Substitutions in a nanobody against a Vibrio diguanylate cyclase

The target was a diguanylate cyclase from the Vibrio harveyi group.

Target sequence: MALILLDVDFFKPFNDNYGHIEGDRCLQALANQLKVTFSRSGEYVGRYGGEEFVILLGGTDANGAEKEAERIHKAILCLEYKHEYSSIESFVTVSQGVFVFQATGKENIADLYATADRALYTSKSRGRNTYTVVNAS

Starting nanobody, numbered sequentially along the chain: QVQLQESGGGLVQAGGSLRLSCAASGSTIRFFAMGWYRQAPGKQRELVAVIIVDFPFYADSVKGRFTISRDNAKNTVYLQMDSLRPEDTAVYYCNAVPPRGGGRQYWGQGTQVTVSS

In silico complex, binder last:
């Protein structure tokens, strides 16, 4: 199983320069792209904050989770959603924290989120527009 | 501060059903990870069920018998417990984990479930 936390890079500058109406349109485009990318049984996509998304992938090991993180990376870039105020790209990019674990029924929910969030922070500190995979097993 | 109030516990015969409720106040739980834990006398607290966004998952011991759900309009999480067994006897606790709480979590005071043979 994989828990993926995803954050839109430089979204504050996006809103500050394009306005909140365009920001909302951008988030909707990202949400739609993620839902199209993850439309199979056992795959779930949701927003859990303003520019933050959560993705849950059942039946995924570490190699599978890395492939899905790469699919997300490519899917978002393929939108070619202009972001002239990003420090790293001409288009909107995302950073990802990926936690791969086995659902045993002994998991602490706060630890699941905290681990994926630390992985997301690592991706941001590595220059954004990337993913970091943590495997519990 | 989020406050969680469980209800719906009680005494039930084996094979029976109960529905636990966890009403939240102080914040919307729409984006929280919400869970149910239980603790039997002399045992460690164990996870029973969790719902993340709309994705539920369950401990192996309750799969197929228990169902977690949420009603965001009522700011409430439910645990439907069917085909109850004496080994399900425990205090059941509601747990809430905000998405960006830095490891913060909230607990209810618990509700007793007793399953008689």
């Amino acid at each position: 199983m994989a828990l993926i936390l995803l954050d839109v890079d430089f979204f504050k500058p996006f809103n500050d320069n394009y306005g909140h109406i365009e920001g909302d349109r951008c988030l909707q485009a990202l949400a739609n792209q993620l839902k199209v990318t993850f439309s199979r049984s056992g795959e779930y996509v949701g927003r859990y904050g303003g520019e933050e998304f959560v993705i849950l992938l059942g039946g995924t090991d570490a190699n599978g989770a890395e492939k899905e993180a790469e699919r997300i990376h490519k899917a978002i870039l393929c939108l070619e959603y202009k972001h002239e105020y990003s420090s790293i790209e001409s288009f909107v990019t995302v950073s990802q924290g990926v936690f791969v674990f086995q659902a045993t029924g002994k998991e602490n929910i706060a630890d699941l989120y905290a681990t994926a969030d630390r992985a997301l922070y690592t991706s941001k500190s590595r220059g954004r527009n990337t993913y970091t995979v943590v495997n519990a097993s | 501060q989020v406050q969680l109030q469980e209800s719906g516990g009680g005494l039930v015969q084996a094979g029976g059903s109960l529905r636990l409720s966890c009403a939240a106040s102080g914040s919307t739980i729409r984006f929280f990870a919400m869970g149910w834990y239980r603790q039997a006398p002399g045992k460690q607290r164990e996870l029973v069920a969790v719902i993340i966004v709309d994705f539920p998952f369950y401990a192996d011991s309750v799969k197929g018998r228990f169902t977690i759900s949420r009603d965001n309009a009522k700011n409430t999480v439910y645990l439907q417990m069917d085909s109850l067994r004496p080994e399900d006897t425990a205090v059941y606790y509601c747990n809430a984990v905000p998405p960006r709480g830095g490891g913060r979590q909230y607990w209810g005071q618990g509700t007793q479930v007793t399953v008689s043979s």

All structures and binding outcomes described here were predicted by computer, not measured.

The first design carried Gly35→Pro/Ile52→Leu. The binder's Gly35, in CDR1, had grazed target Ile109, while Ile52, in CDR2, had rested against target Leu56 and Tyr113. The pair scored far above the starting nanobody and was kept. Pro35 met Ile109 as binder Tyr37 stopped packing there, and Leu52 retained only Tyr113. A better hydrophobic fit may have helped, but neither substitution was tested alone.

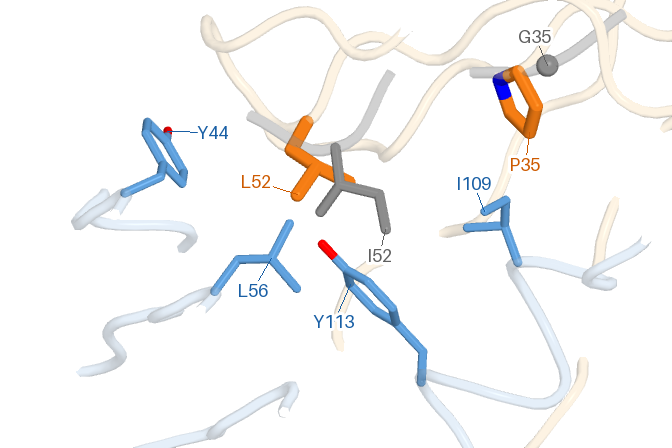
Gly35→Pro/Ile52→Leu near target Leu56, Ile109 and Tyr113, with old side chains gray, new ones orange and target residues blue. Each close-up shows one of several predicted models, with close polar atoms joined by dashes; the text follows the consensus of the predictions, so the two can differ.

Next came Phe31→Lys/Val97→Thr. Phe31, in CDR1, had touched target Tyr48, and Val97, in CDR3, target Ala110. This design fell far below the best design so far. It could not be placed reliably on the target, so its contacts were unknown, though making these nonpolar side chains charged or polar was a plausible cause.

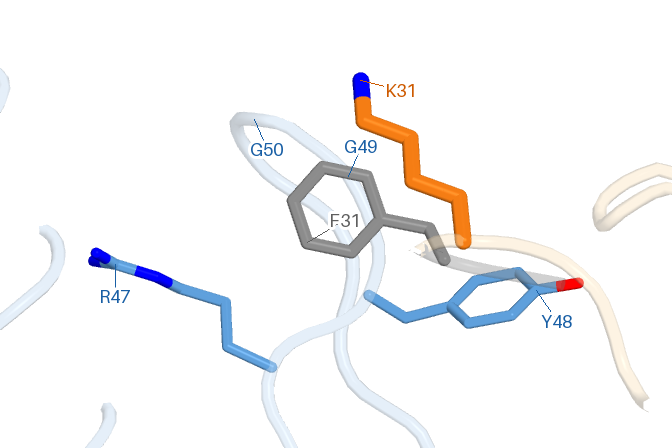
Phe31→Lys beside target Arg47 and Tyr48.

Leu52→Val/Gly102→Arg changed the leucine lying against target Tyr113 and a CDR3 glycine that skimmed target Ala114. Together they were predicted to impair binding. Arg102 formed a salt bridge with target Asp117, but Val52 scarcely reached target Val54 and Tyr113. The new charge pair perhaps failed to repay the packing lost with the shorter side chain.

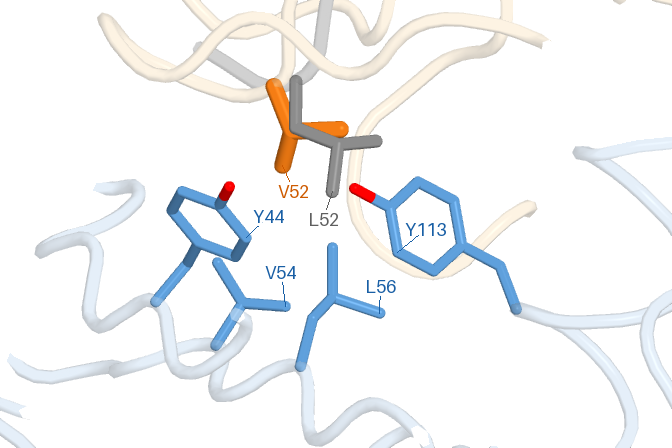
Leu52→Val among target Val54, Leu56 and Tyr113.

In CDR2, Val50→Tyr replaced a side chain that had leaned on target Ile109. The design scored far above the best design so far, and Tyr50 was carried forward. The tyrosine kept Ile109 and added packing and a hydrogen bond with target Glu107. The binder also shifted, bringing its Phe31 against target Gly46, Arg47 and Val54. A ring tipped with a hydroxyl probably suited this meeting of a nonpolar helix residue and an acidic loop residue.

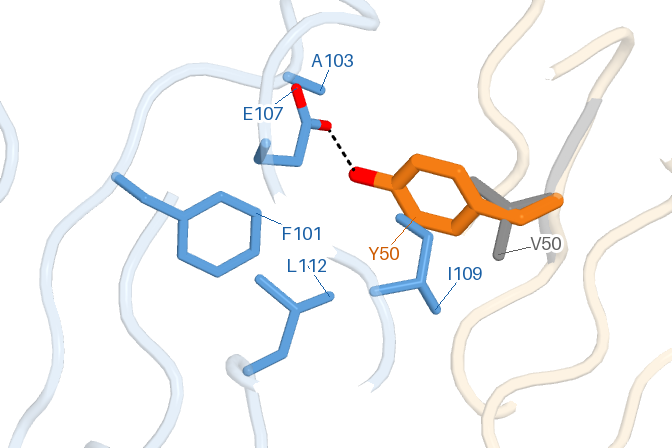
Val50→Tyr near target Glu107, Ile109 and Leu112, with the old binder laid onto the new pose.

Pro99→Ile altered a CDR3 residue seated against target Tyr48 and Tyr113. Predicted binding suffered greatly. Isoleucine still touched both tyrosines, but the binder moved and its Phe31 lost target Gly46, Arg47 and Val54, even as CDR2 picked up contacts. Proline restricts the backbone, and may have held the loop in a shape that suited the rest of the interface.

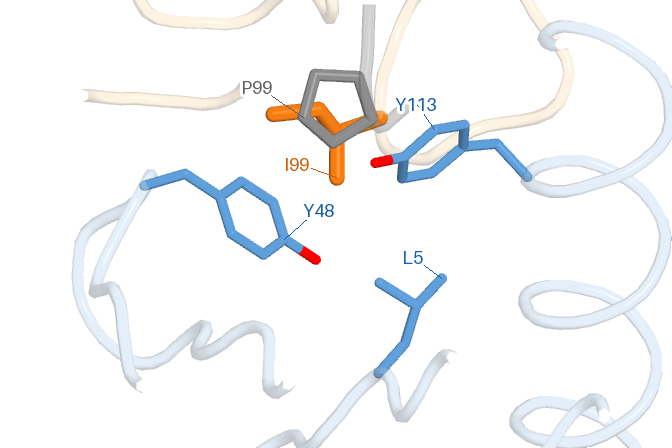
Pro99→Ile beside target Tyr48 and Tyr113.

Another design combined Ala33→Val/Phe55→Leu. Ala33, in CDR1, had brushed target Ile109 and Tyr113, and Phe55, in CDR2, had covered target Met1, Gly42, Leu56 and Gly58. It scored below the best design so far. Val33 fitted against target Ile109, Leu112 and Tyr113, whereas Leu55 kept only a faint contact with Met1. Losing the broad aromatic surface likely outweighed anything the valine added.

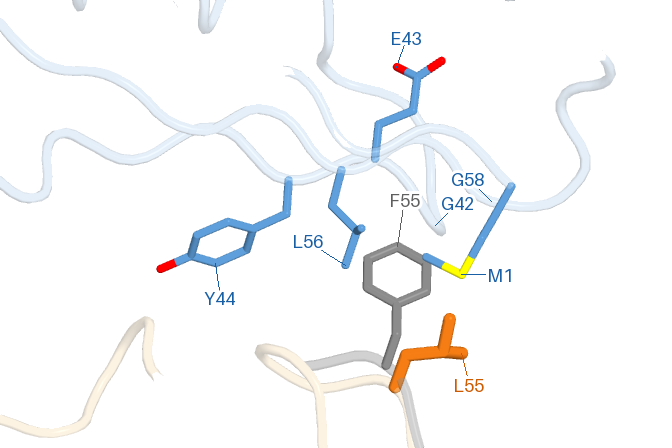
Phe55→Leu near target Met1, Gly42, Leu56 and Gly58.

Pro35→Gly/Arg100→Tyr removed the proline touching target Ile109 and a CDR3 arginine that had formed a salt bridge with target Glu52. The pair was predicted to improve binding, and this became the best design so far. Tyr100 nestled among target Leu5, Tyr48, Glu52, Phe53 and Leu120 and hydrogen-bonded to the backbone of target Leu6 and Phe53. With glycine restored, the binder's framework Tyr37 regained its packing and its hydrogen bond to the Ile109 backbone. Either change could have supplied the gain.

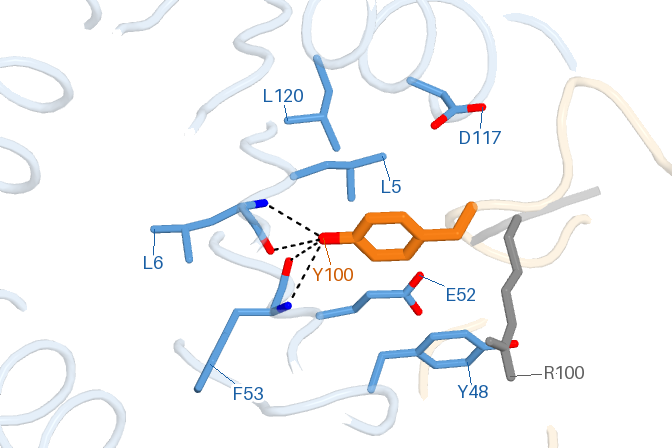
Arg100→Tyr among target Leu5, Leu6, Tyr48, Glu52, Phe53 and Leu120.

Tyr50→Trp enlarged the residue that hydrogen-bonded to target Glu107 and lay against target Ile109 and Leu112. The result scored far below the best design so far. Tryptophan kept those contacts and reached target Phe101, but binder Phe31 lost target Tyr44 and Tyr48, and binder Tyr37 lost its hydrogen bond. The bulkier ring may have nudged other parts of the binder out of place.

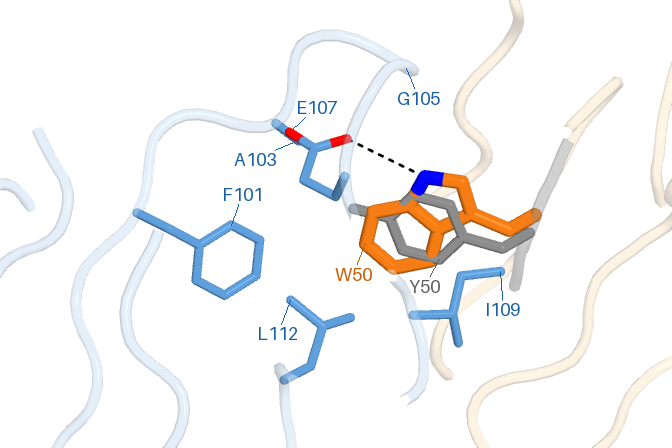
Tyr50→Trp beside target Phe101, Glu107, Ile109 and Leu112.

With Leu52→Tyr, a ring took the place of the leucine contacting target Leu56 and Tyr113. This was predicted to impair binding severely, and no dependable model of the complex emerged. Tyrosine may have been too large or too polar for that hydrophobic spot.

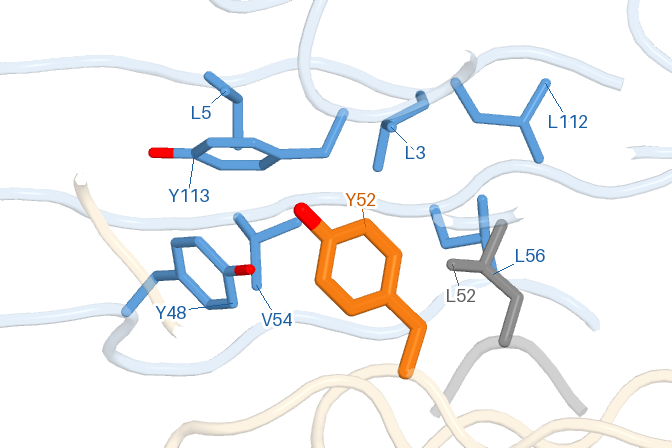
Leu52→Tyr near target Val54, Leu56 and Tyr113.

Gly35→Ser added a small side chain where glycine had only just reached target Ile109. The design scored below the best design so far. Serine made equally little contact, while binder Tyr37 lost its hold on Ile109 and binder Leu47 left target Glu107. Proline had also coincided with lost Tyr37 packing, suggesting that glycine left room for that tyrosine.

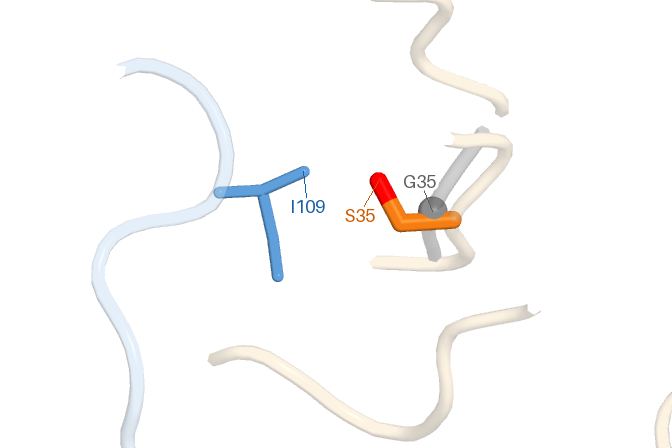
Gly35→Ser next to target Ile109.

Phe55→Trp/Tyr100→Ser changed the phenylalanine on target Met1, Gly42 and Leu56, along with the tyrosine lodged among target Leu5, Tyr48, Glu52, Phe53 and Leu120. Predicted binding was essentially unchanged, and the pair was not kept. Trp55 spread onto target Tyr44, Leu57 and Gly58. Ser100 gave up most of the tyrosine's contacts but touched Tyr48 and hydrogen-bonded to Glu52. A gain at one site may have offset a loss at the other.

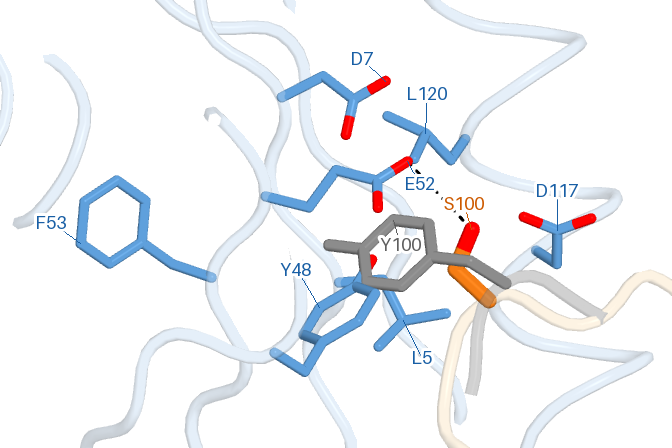
Tyr100→Ser near target Tyr48, Glu52 and Phe53.

In Gly35→Leu/Asn95→Gln, both old residues had been at the fringe of target Ile109. This design landed far below the best design so far. Leu35 pressed against Ile109 and Gln95 lightly touched target Ala110, while binder Tyr37 again lost its packing and hydrogen bond. Crowding at position 35 was a likely contributor, although the glutamine's share was unknown.

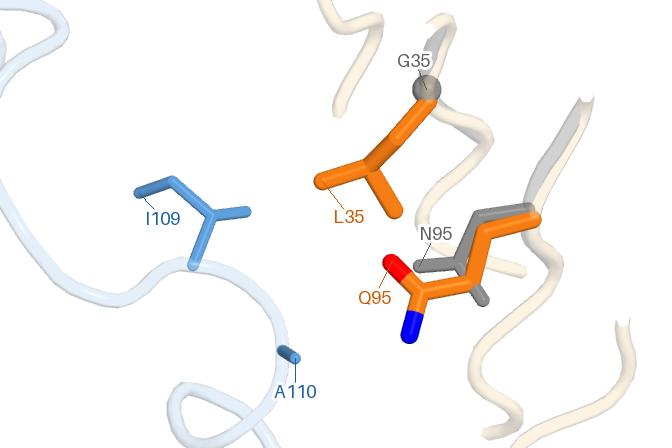
Gly35→Leu/Asn95→Gln beside target Ile109 and Ala110.

Val97→Arg/Gly102→Asn followed. Val97 had sat against target Ile109, Ala110 and Tyr113, and Gly102 had grazed target Asp117. A large loss of binding was predicted, and the binder's placement was uncertain. A long, charged arginine probably suited that largely nonpolar helix face poorly, though it was not tested alone.

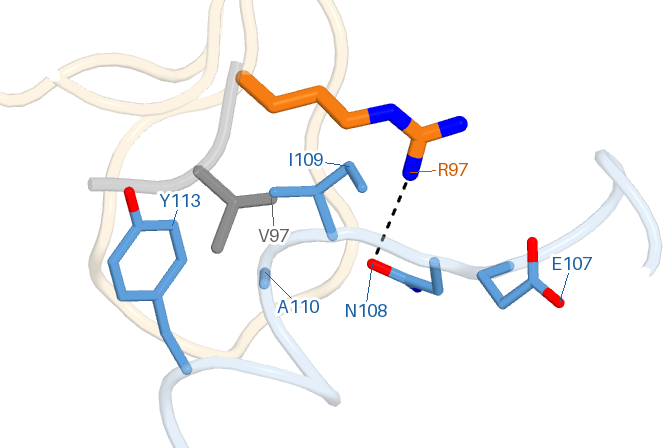
Val97→Arg near target Ile109, Ala110 and Tyr113.

Tyr50→Trp/Leu52→Tyr replaced both the tyrosine on target Glu107, Ile109 and Leu112 and the leucine on target Leu56 and Tyr113. The combination scored far below the best design so far and gave no trustworthy structure. Neither substitution rescued the other, presumably because both added bulk to the same stretch of CDR2.

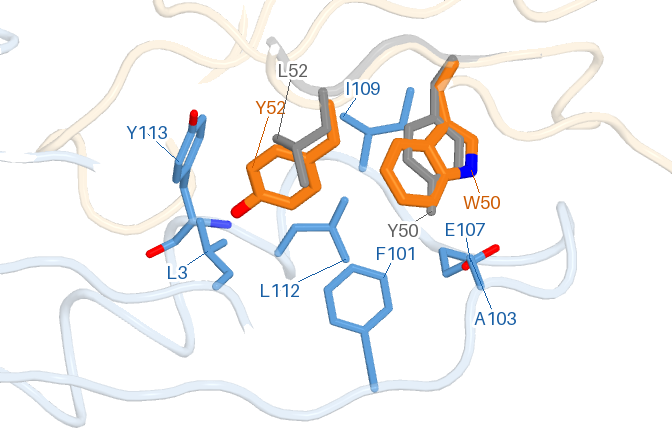
Tyr50→Trp/Leu52→Tyr near target Glu107, Ile109 and Tyr113, with the variant laid onto the earlier design's pose.

Phe31→Ser removed a ring spanning target Tyr44, Gly46, Arg47, Tyr48 and Val54, at a position whose backbone hydrogen-bonded to target Tyr113. It was predicted to impair binding sharply. Serine made only glancing contact with target Tyr48 and Gly49, and binder Val97 lost Tyr113. The small polar side chain apparently could not cover these target strands.

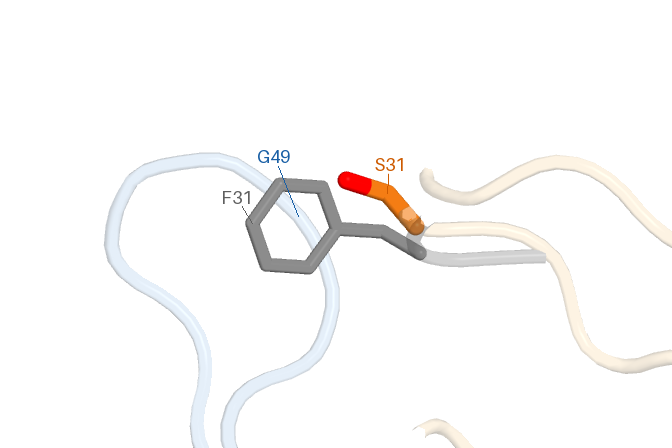
Phe31→Ser near target Gly49, with the old binder laid onto the new pose.

The best design overall carried Val50→Tyr/Ile52→Leu/Arg100→Tyr, with position 35 back at glycine. It scored far above the start, and its interface was predicted with confidence.

Final sequence: QVQLQESGGGLVQAGGSLRLSCAASGSTIRFFAMGWYRQAPGKQRELVAYILVDFPFYADSVKGRFTISRDNAKNTVYLQMDSLRPEDTAVYYCNAVPPYGGGRQYWGQGTQVTVSS

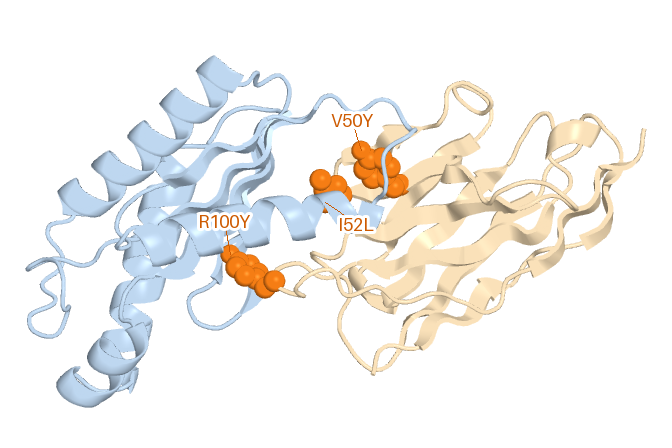
The final complex, with the target pale blue, the binder pale orange and side chains that differ from the start as orange spheres.

The predictions favored a mostly hydrophobic, aromatic binder surface supported by tyrosine hydrogen bonds. Against the target's strands, they favored Phe31, a large ring at binder position 55, and Tyr100, although serine there was tolerated alongside Trp55. Around target Glu107, Ile109 and Tyr113, they favored the binder's Tyr50, the clearest single gain, with medium-sized nonpolar Leu52 and Val97, a rigid Pro99, and Gly35 apparently leaving space for framework Tyr37 and Leu47. They weighed against tryptophan at 50, tyrosine at 52, serine at 31 or 35, and isoleucine at 99. On the weaker evidence of paired substitutions, they also discouraged polar or charged residues at 97, leucine at 35, and smaller side chains at 52 or 55.